# Reading a nanobody interface with ribosomal protein L7/L12

The target is the Streptococcus 50S ribosomal protein L7/L12, possibly a single domain of it. The site combines helices, strands and the loops between them, and the binder is a 125-residue nanobody (VHH).

Target sequence: MLDIRIETIDTKSMTYKILRKYSALPFSQLKLRIENHDPVMVVDDLKLDELRRVRELIYELSGIGTEVTIKDSTGIITLGVLHNIISSYEGIMADIEELDALIFDEED

Starting nanobody: EVQLVESGGGVVQPGGSLRLSCAASGFTFEDYVMSWVRQAPGKGPEWVSSINHNGSRILYADSVKGRFTISRDNSKNTLYLQMNSLRPEDTALYYCARDVYIYGEPPNPEYFPHSSQGTLVTVSS

Structure prediction before any mutation:
Amino acid sequence: MLDIRIETIDTKSMTYKILRKYSALPFSQLKLRIENHDPVMVVDDLKLDELRRVRELIYELSGIGTEVTIKDSTGIITLGVLHNIISSYEGIMADIEELDALIFDEED
Amino acid sequence: EVQLVESGGGVVQPGGSLRLSCAASGFTFEDYVMSWVRQAPGKGPEWVSSINHNGSRILYADSVKGRFTISRDNSKNTLYLQMNSLRPEDTALYYCARDVYIYGEPPNPEYFPHSSQGTLVTVSS
């Protein structure tokens, strides 16, 4: 599992607006988690679409000056590590698609 | 779609000054943290400076602190970099970007979400 925590907020209203695009949690629960330094989003780090969605959240929050930490089962990770995980899955998916295309062409 | 267009580069002598501009479109510029990044020939990108939405938080790389001044005009969707006391080592392609800063990490412009053509600054005697 991979989680995101809010460390610093620059623009509070924009931060909550963004969080509500990605989280089903009610506003009161988001506020409590931010105040307690609890995760505002938790995803399955074995699912490429969930990892991409959490990266989108990180970019939207960081873009408006809200600072986050990223944590997985090993501890706090960098944005670079997250990119590497996603790139690894994207490479696997591209290899599968290339193989499927070769099989399709041979079955003519 | 996000568009960032830099201008104001050129050739100057050491000790000279230049003012770079970055015109933004395709997004709500006033909401975003903006950065200047430079890339010298044969080197990776180097973060230079960042400014938050209203200018209340400004950061500089140690290599430019005291010589460069970042600013923005949200009414014109424009980011600026005033470069004074230029040195030969400031020679680089300069570009602006929307910032990505993760708590406790040094800025890494490799992961900034947008690229642009930039404007070339050459400091030569």

Every structure and binding effect described here is computed rather than measured. Numbering is sequential along each chain and follows no antibody scheme.

The nanobody's CDR3 loop reaches the target's helical residues Y59, L79, G80 and H83 and runs alongside its strand at E67 to T69. CDR1 meets target M14 and G63, while CDR2 meets target D10 and E67. Each design is made from the best so far, the incumbent, and compared with it.

## The helical face and the D10 loop

Design 1 is H53K+V100I. Binder H53 hydrogen-bonds to target D10, and V100 rests against target Y59. The pair is expected to hurt greatly, and no reliable binding pose emerges. Lysine may miss the histidine's hydrogen bond, or isoleucine's extra carbon may crowd the helix, but this design cannot separate the two.

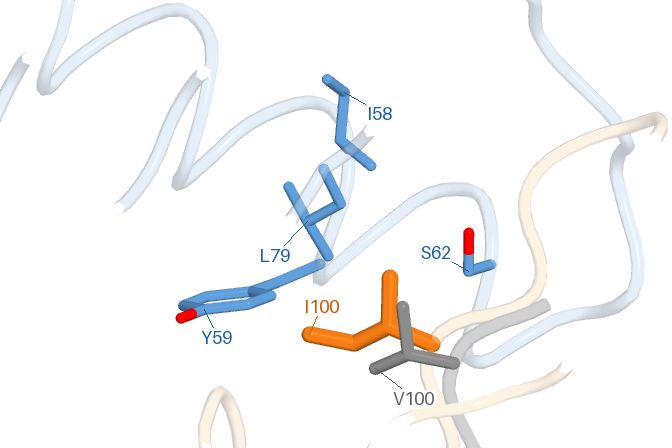
V100I near target I58, Y59, S62 and L79, with the old side chain gray, the new one orange and the target's residues blue. Here and below, any dashes link polar atoms that lie close in one sampled model; the discussion ignores those that don't recur across predictions.

Design 2 is N52Q+Y111E. Binder N52 also hydrogen-bonds to target D10. Y111 lies against target L79, G80 and H83, and its backbone hydrogen-bonds to target Y59. This design underperforms badly in silico and cannot be placed with confidence. Glutamine may overshoot its partner, and glutamate puts a charge where a ring covered largely nonpolar surface.

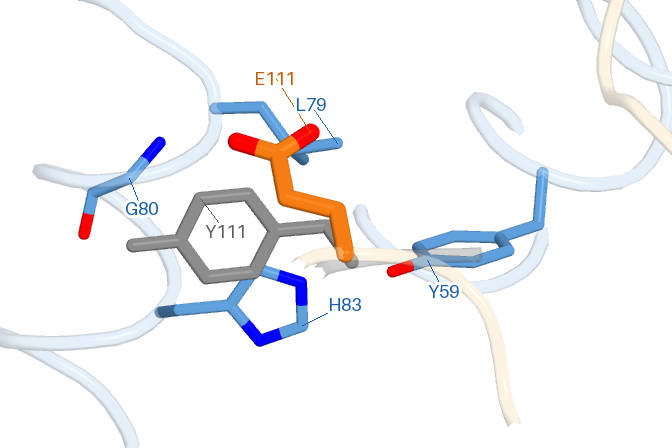
Y111E, laid onto the incumbent's pose, beside target Y59, L79, G80 and H83.

Design 3, P113R, replaces a proline that touches target Y59. The edit is expected to hurt severely, leaving no dependable pose. Proline is compact and restricts the backbone, so a long, charged arginine could disturb both the contact and the shape of CDR3.

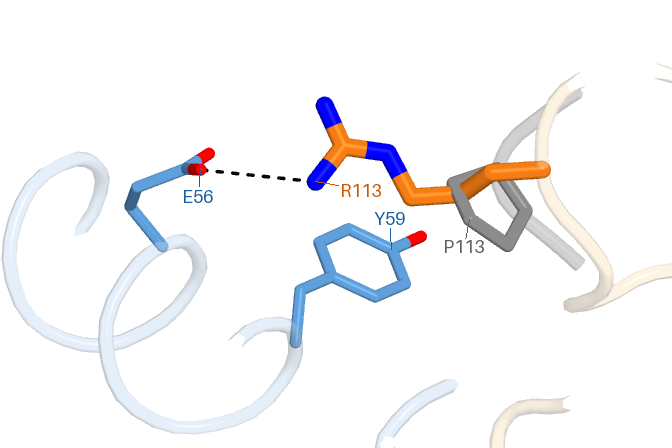
P113R with target E56 and Y59.

Design 4, Y111R, changes only the tyrosine covering target L79, G80 and H83. It underperforms by a wide margin in silico, and its contacts are uncertain. Because glycine has no side chain, G80 probably offers a flat spot that suits a ring better than a flexible cation.

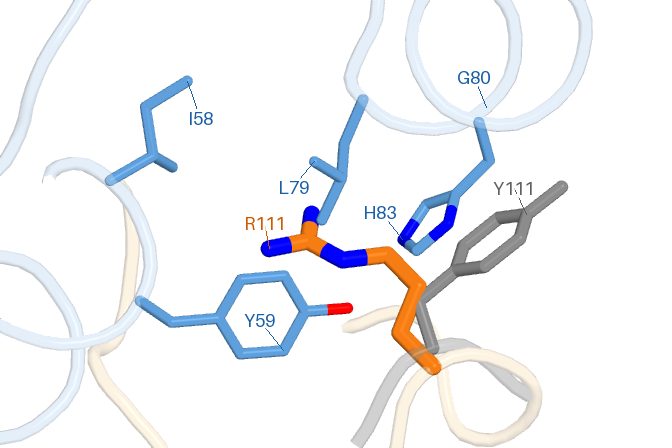
Y111R, laid onto the incumbent's pose, among target I58, Y59, L79, G80 and H83.

Design 5, Y111H, offers the same patch a different ring. This is also expected to hurt greatly, with no convincing pose. Histidine is smaller and more polar than tyrosine, which suggests that the patch needs broad hydrophobic coverage as well as flatness.

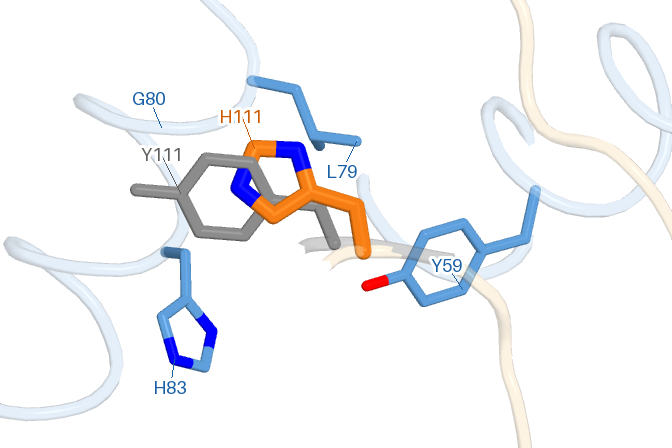
Y111H with target Y59, L79, G80 and H83.

## The strand edge and the surface around L79

Design 6 is Y103L+Y111R. Binder Y103 lies across target E7, E67 and T69 and shares a backbone hydrogen bond with target V68, while Y111 covers the helical patch. In silico the pair underperforms heavily and has no trustworthy pose. Y111R does as much alone, so leucine's effect is unknown.

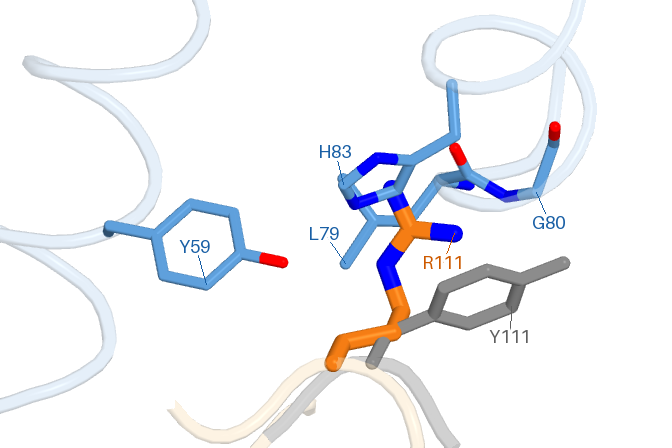
Y111R from this pair, laid onto the incumbent's pose, near target Y59, L79, G80 and H83.

Design 7, E105I, replaces a glutamate that touches target T78 and hydrogen-bonds to the backbone of target L79. The change is expected to hurt a great deal, and the complex cannot be modelled confidently. Isoleucine's side chain cannot accept a hydrogen bond, so a backbone NH on the target probably loses its partner.

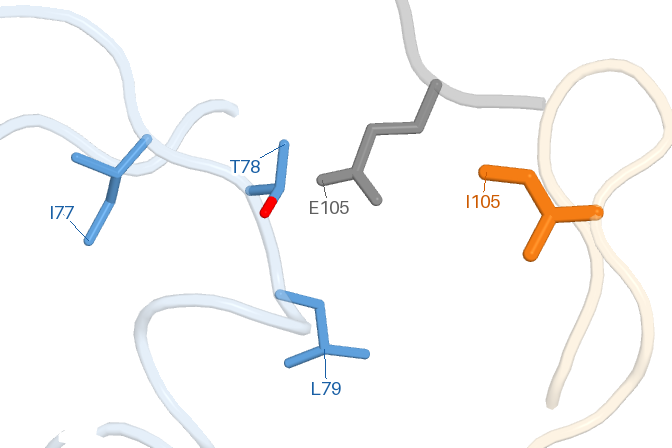
E105I, laid onto the incumbent's pose, beside target I77, T78 and L79.

Design 8, E105L, puts leucine at that same contact with target T78 and L79. It too underperforms badly in silico, without a reliable pose. Two differently branched hydrophobic residues fare alike, pointing to the missing carboxylate more than to shape.

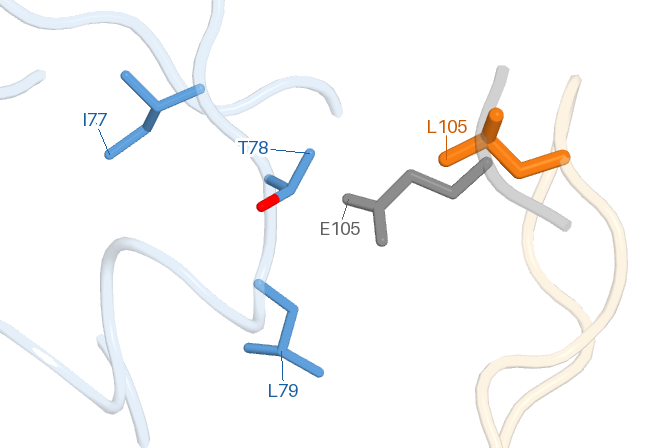
E105L, laid onto the incumbent's pose, beside target I77, T78 and L79.

Design 9, I102V, trims one carbon from a side chain nestled against target V68 and L79. The edit is expected to hurt, though less than the preceding ones. V102 keeps L79 and touches target I70 instead of V68, so it may fill this hydrophobic space between strand and helix less completely.

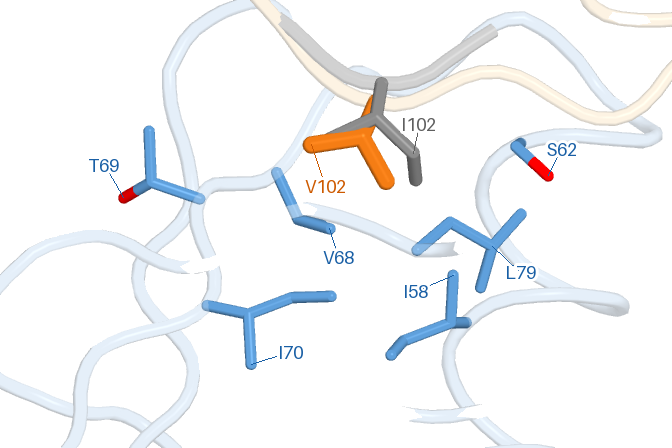
I102V among target residues including V68, I70 and L79.

## CDR1 and its neighbours at M14 and G63

Design 10 is D31N+V100M. Binder D31 touches target M14, and V100 touches target Y59. The result underperforms severely in silico, with no pose firm enough to read. Either the lost charge or methionine's extra length could be responsible.

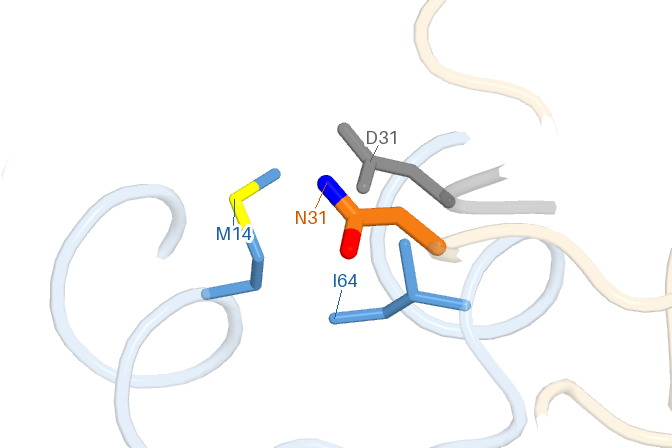
D31N with target M14 and I64.

Design 11, V33Y, alters a residue whose backbone hydrogen-bonds to the backbone of target G63. It is expected to hurt greatly, and the binder's placement becomes uncertain. Tyrosine has the same backbone groups, but its bulk may keep the two chains from approaching closely.

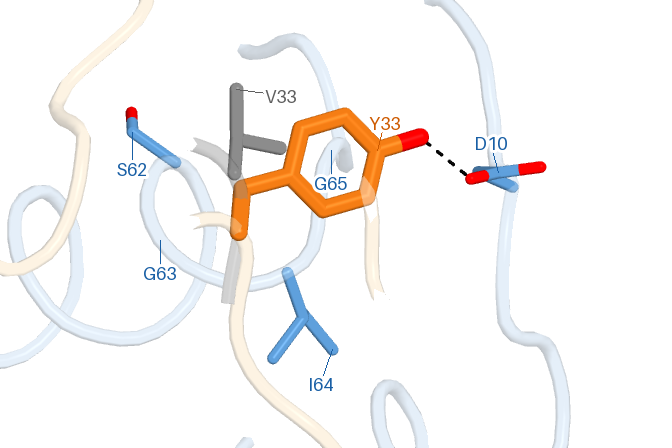
V33Y near target D10 and S62 to G65.

Design 12, D31G+Y103F, edits the contact with target M14 and the ring lying over target E7, E67 and T69. It underperforms the incumbent in silico. G31 only grazes target M14 and I64, while F103 keeps the tyrosine's contacts and backbone bond, and binder Y32 gains a contact with I64. Reduced packing at 31 is a plausible cause, though the lost hydroxyl at 103 may also matter.

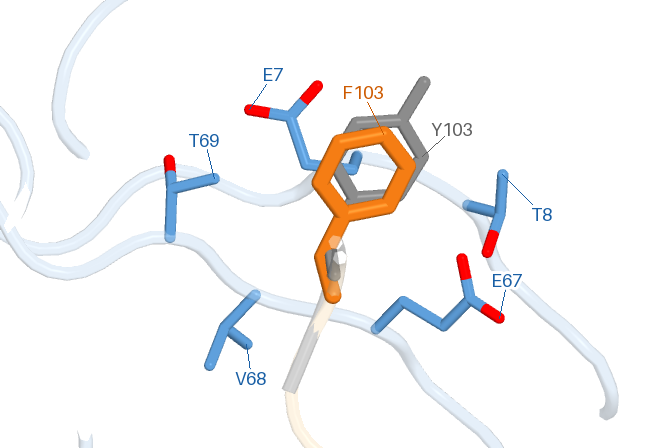
Y103F with target E7, T8 and E67 to T69.

Design 13, Y32F, removes the hydroxyl from a ring resting on target G63. Predicted binding is essentially unchanged, and the starting design remains the incumbent. F32 keeps the contact, suggesting that the hydroxyl adds little.

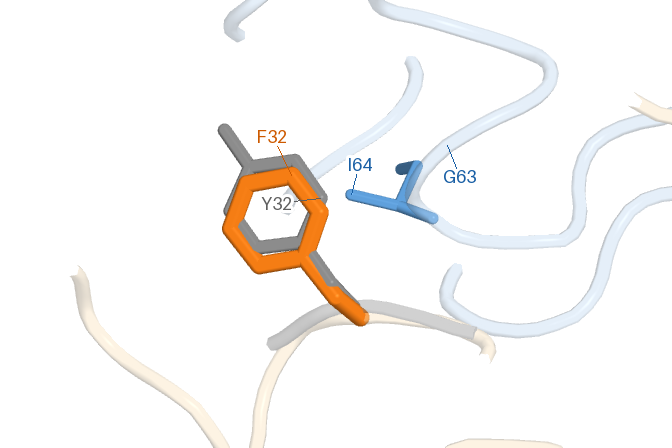
Y32F with target G63 and I64.

Design 14, D31M+Y32L, changes the side chains touching target M14 and G63. Together the edits are expected to hurt greatly. Both new residues keep those partners, although binder P113 loses target Y59. The contacts do not explain so large a drop, which may reflect losing the charge at 31 or the ring at 32.

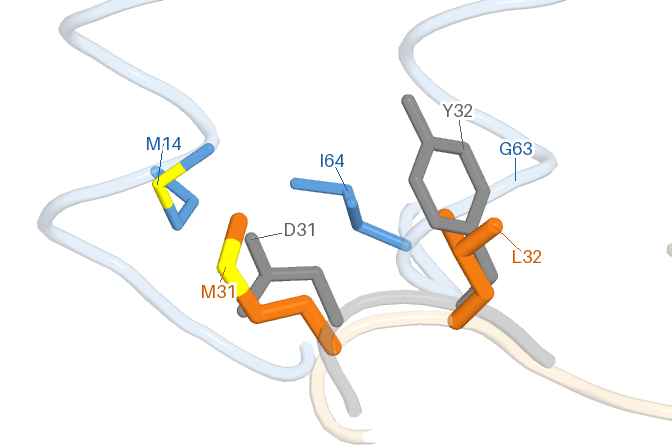
D31M+Y32L with target M14, G63 and I64.

## The base of CDR3 and the tip of CDR2

Design 15, D99A, replaces an aspartate that only brushes target S62 and G63. It outperforms the starting design in silico and becomes the incumbent. A99 is just as peripheral, but binder I102 gains target I70 and T78, while P113 loses Y59. The benefit is probably indirect: removing a charge at the base of CDR3 may let the loop settle differently.

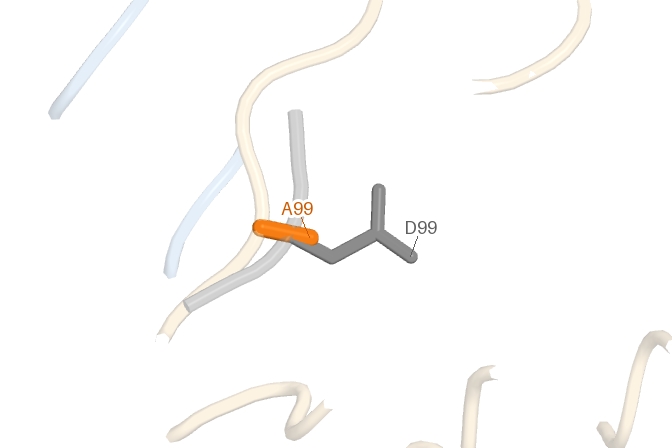
D99A, with no target residue close enough to be drawn.

Design 16, H53K+A99D, replaces the histidine bonded to target D10 and restores aspartate near target S62 and G63. It underperforms heavily in silico and yields no credible pose. This sequence is simply the starting design with H53K. Since the start does have a pose, lysine appears damaging in that background, even with an acidic target residue nearby.

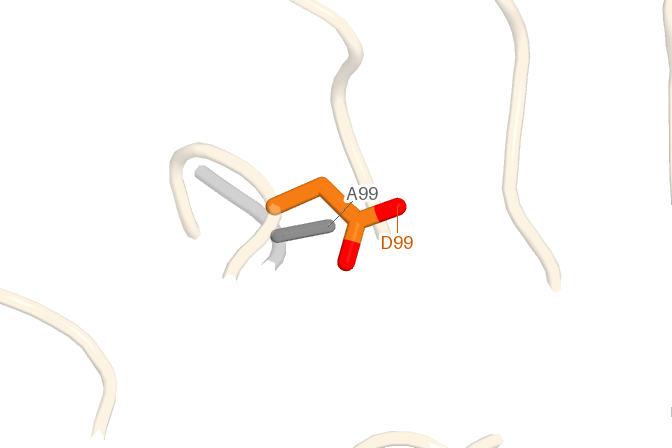
A99D, laid onto the incumbent's pose, with no target residue near enough to show.

Design 17 is H53N+Y101F. Binder H53 bonds to target D10, and Y101 leans on target E67. The pair is expected to help, and both edits join D99A in the incumbent. N53 only skims target D10 and T11, whereas F101 keeps E67 and hydrogen-bonds through its backbone to target S62. Binder P113 regains Y59, and I102 gives up I70 and T78. A small shift of CDR3 may outweigh the lost bond to D10, but neither edit can be credited alone.

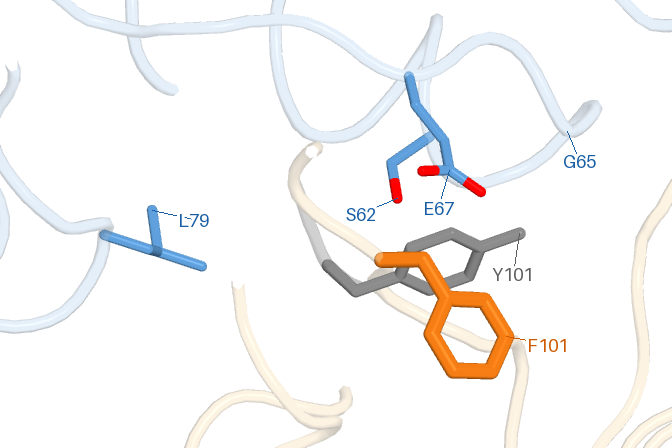
Y101F with target S62, G65, E67 and L79.

Design 18, N53K, changes the asparagine at the fringe of target D10 and T11. It performs about level in silico, so N53 stays. K53 makes equally faint contact and forms no salt bridge. The contrast with design 16 suggests that A99, F101 or both make the interface less dependent on position 53.

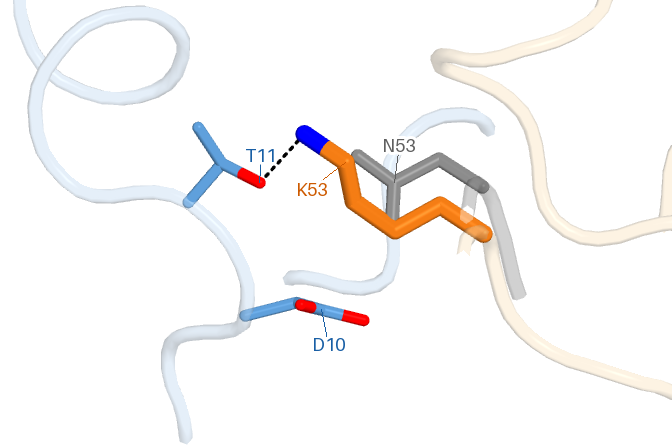
N53K with target D10 and T11.

Design 19, V100I+P113R, edits two residues that rest against target Y59. It is expected to hurt severely, and no reliable pose remains. P113R alone is damaging in the starting background and could account for this, leaving the effect of V100I unresolved.

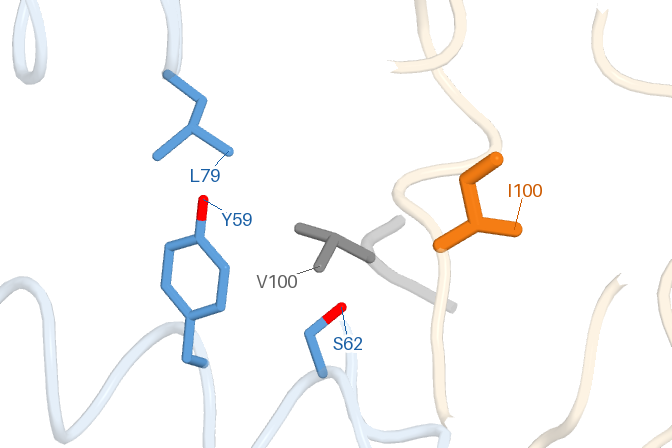
V100I, laid onto the incumbent's pose, near target Y59, S62 and L79.

## The whole interface

The best overall is design 17, carrying H53N+D99A+Y101F. It outperforms the start in silico, and its interface is predicted with moderate confidence.

Final nanobody: EVQLVESGGGVVQPGGSLRLSCAASGFTFEDYVMSWVRQAPGKGPEWVSSINNNGSRILYADSVKGRFTISRDNSKNTLYLQMNSLRPEDTALYYCARAVFIYGEPPNPEYFPHSSQGTLVTVSS

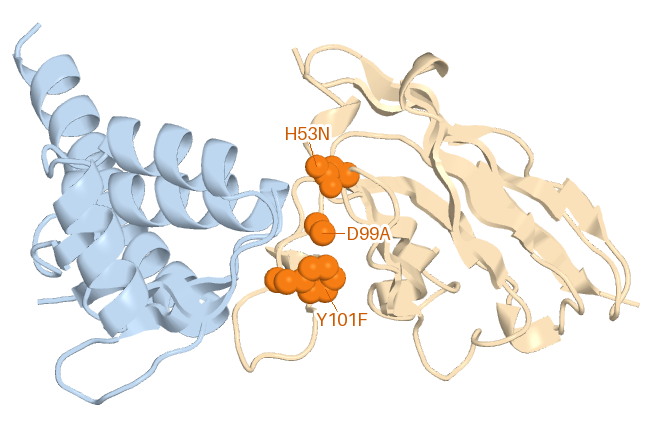
The final complex, with the target pale blue, the binder pale orange and the side chains changed by H53N+D99A+Y101F as orange spheres.

The predictions favor a binder whose CDR3 spans the target's helices and strand edge. They prefer tyrosine at 111 over target L79, G80 and H83, glutamate at 105 for the backbone of L79, isoleucine at 102 between target V68 and L79, and proline at 113 beside target Y59. Aromatic rings at 101 and 103 cover target E67. Binder V100 and N52, which meet target Y59 and D10, are sensible to keep, though neither is edited alone. The salt bridge from binder R57 to target E67 in the starting design is untested.

Around this core, the predictions favor alanine over aspartate at 99 and compact valine at 33 beside target G63. Either tyrosine or phenylalanine serves at 32, and with A99 and F101 present, position 53 accepts asparagine or lysine. Every design that replaces D31 underperforms in silico, though always alongside another edit. The clearest changes to avoid, as modelled, are charged residues or histidine at 111, aliphatic residues at 105, arginine at 113 and a bulky ring at 33.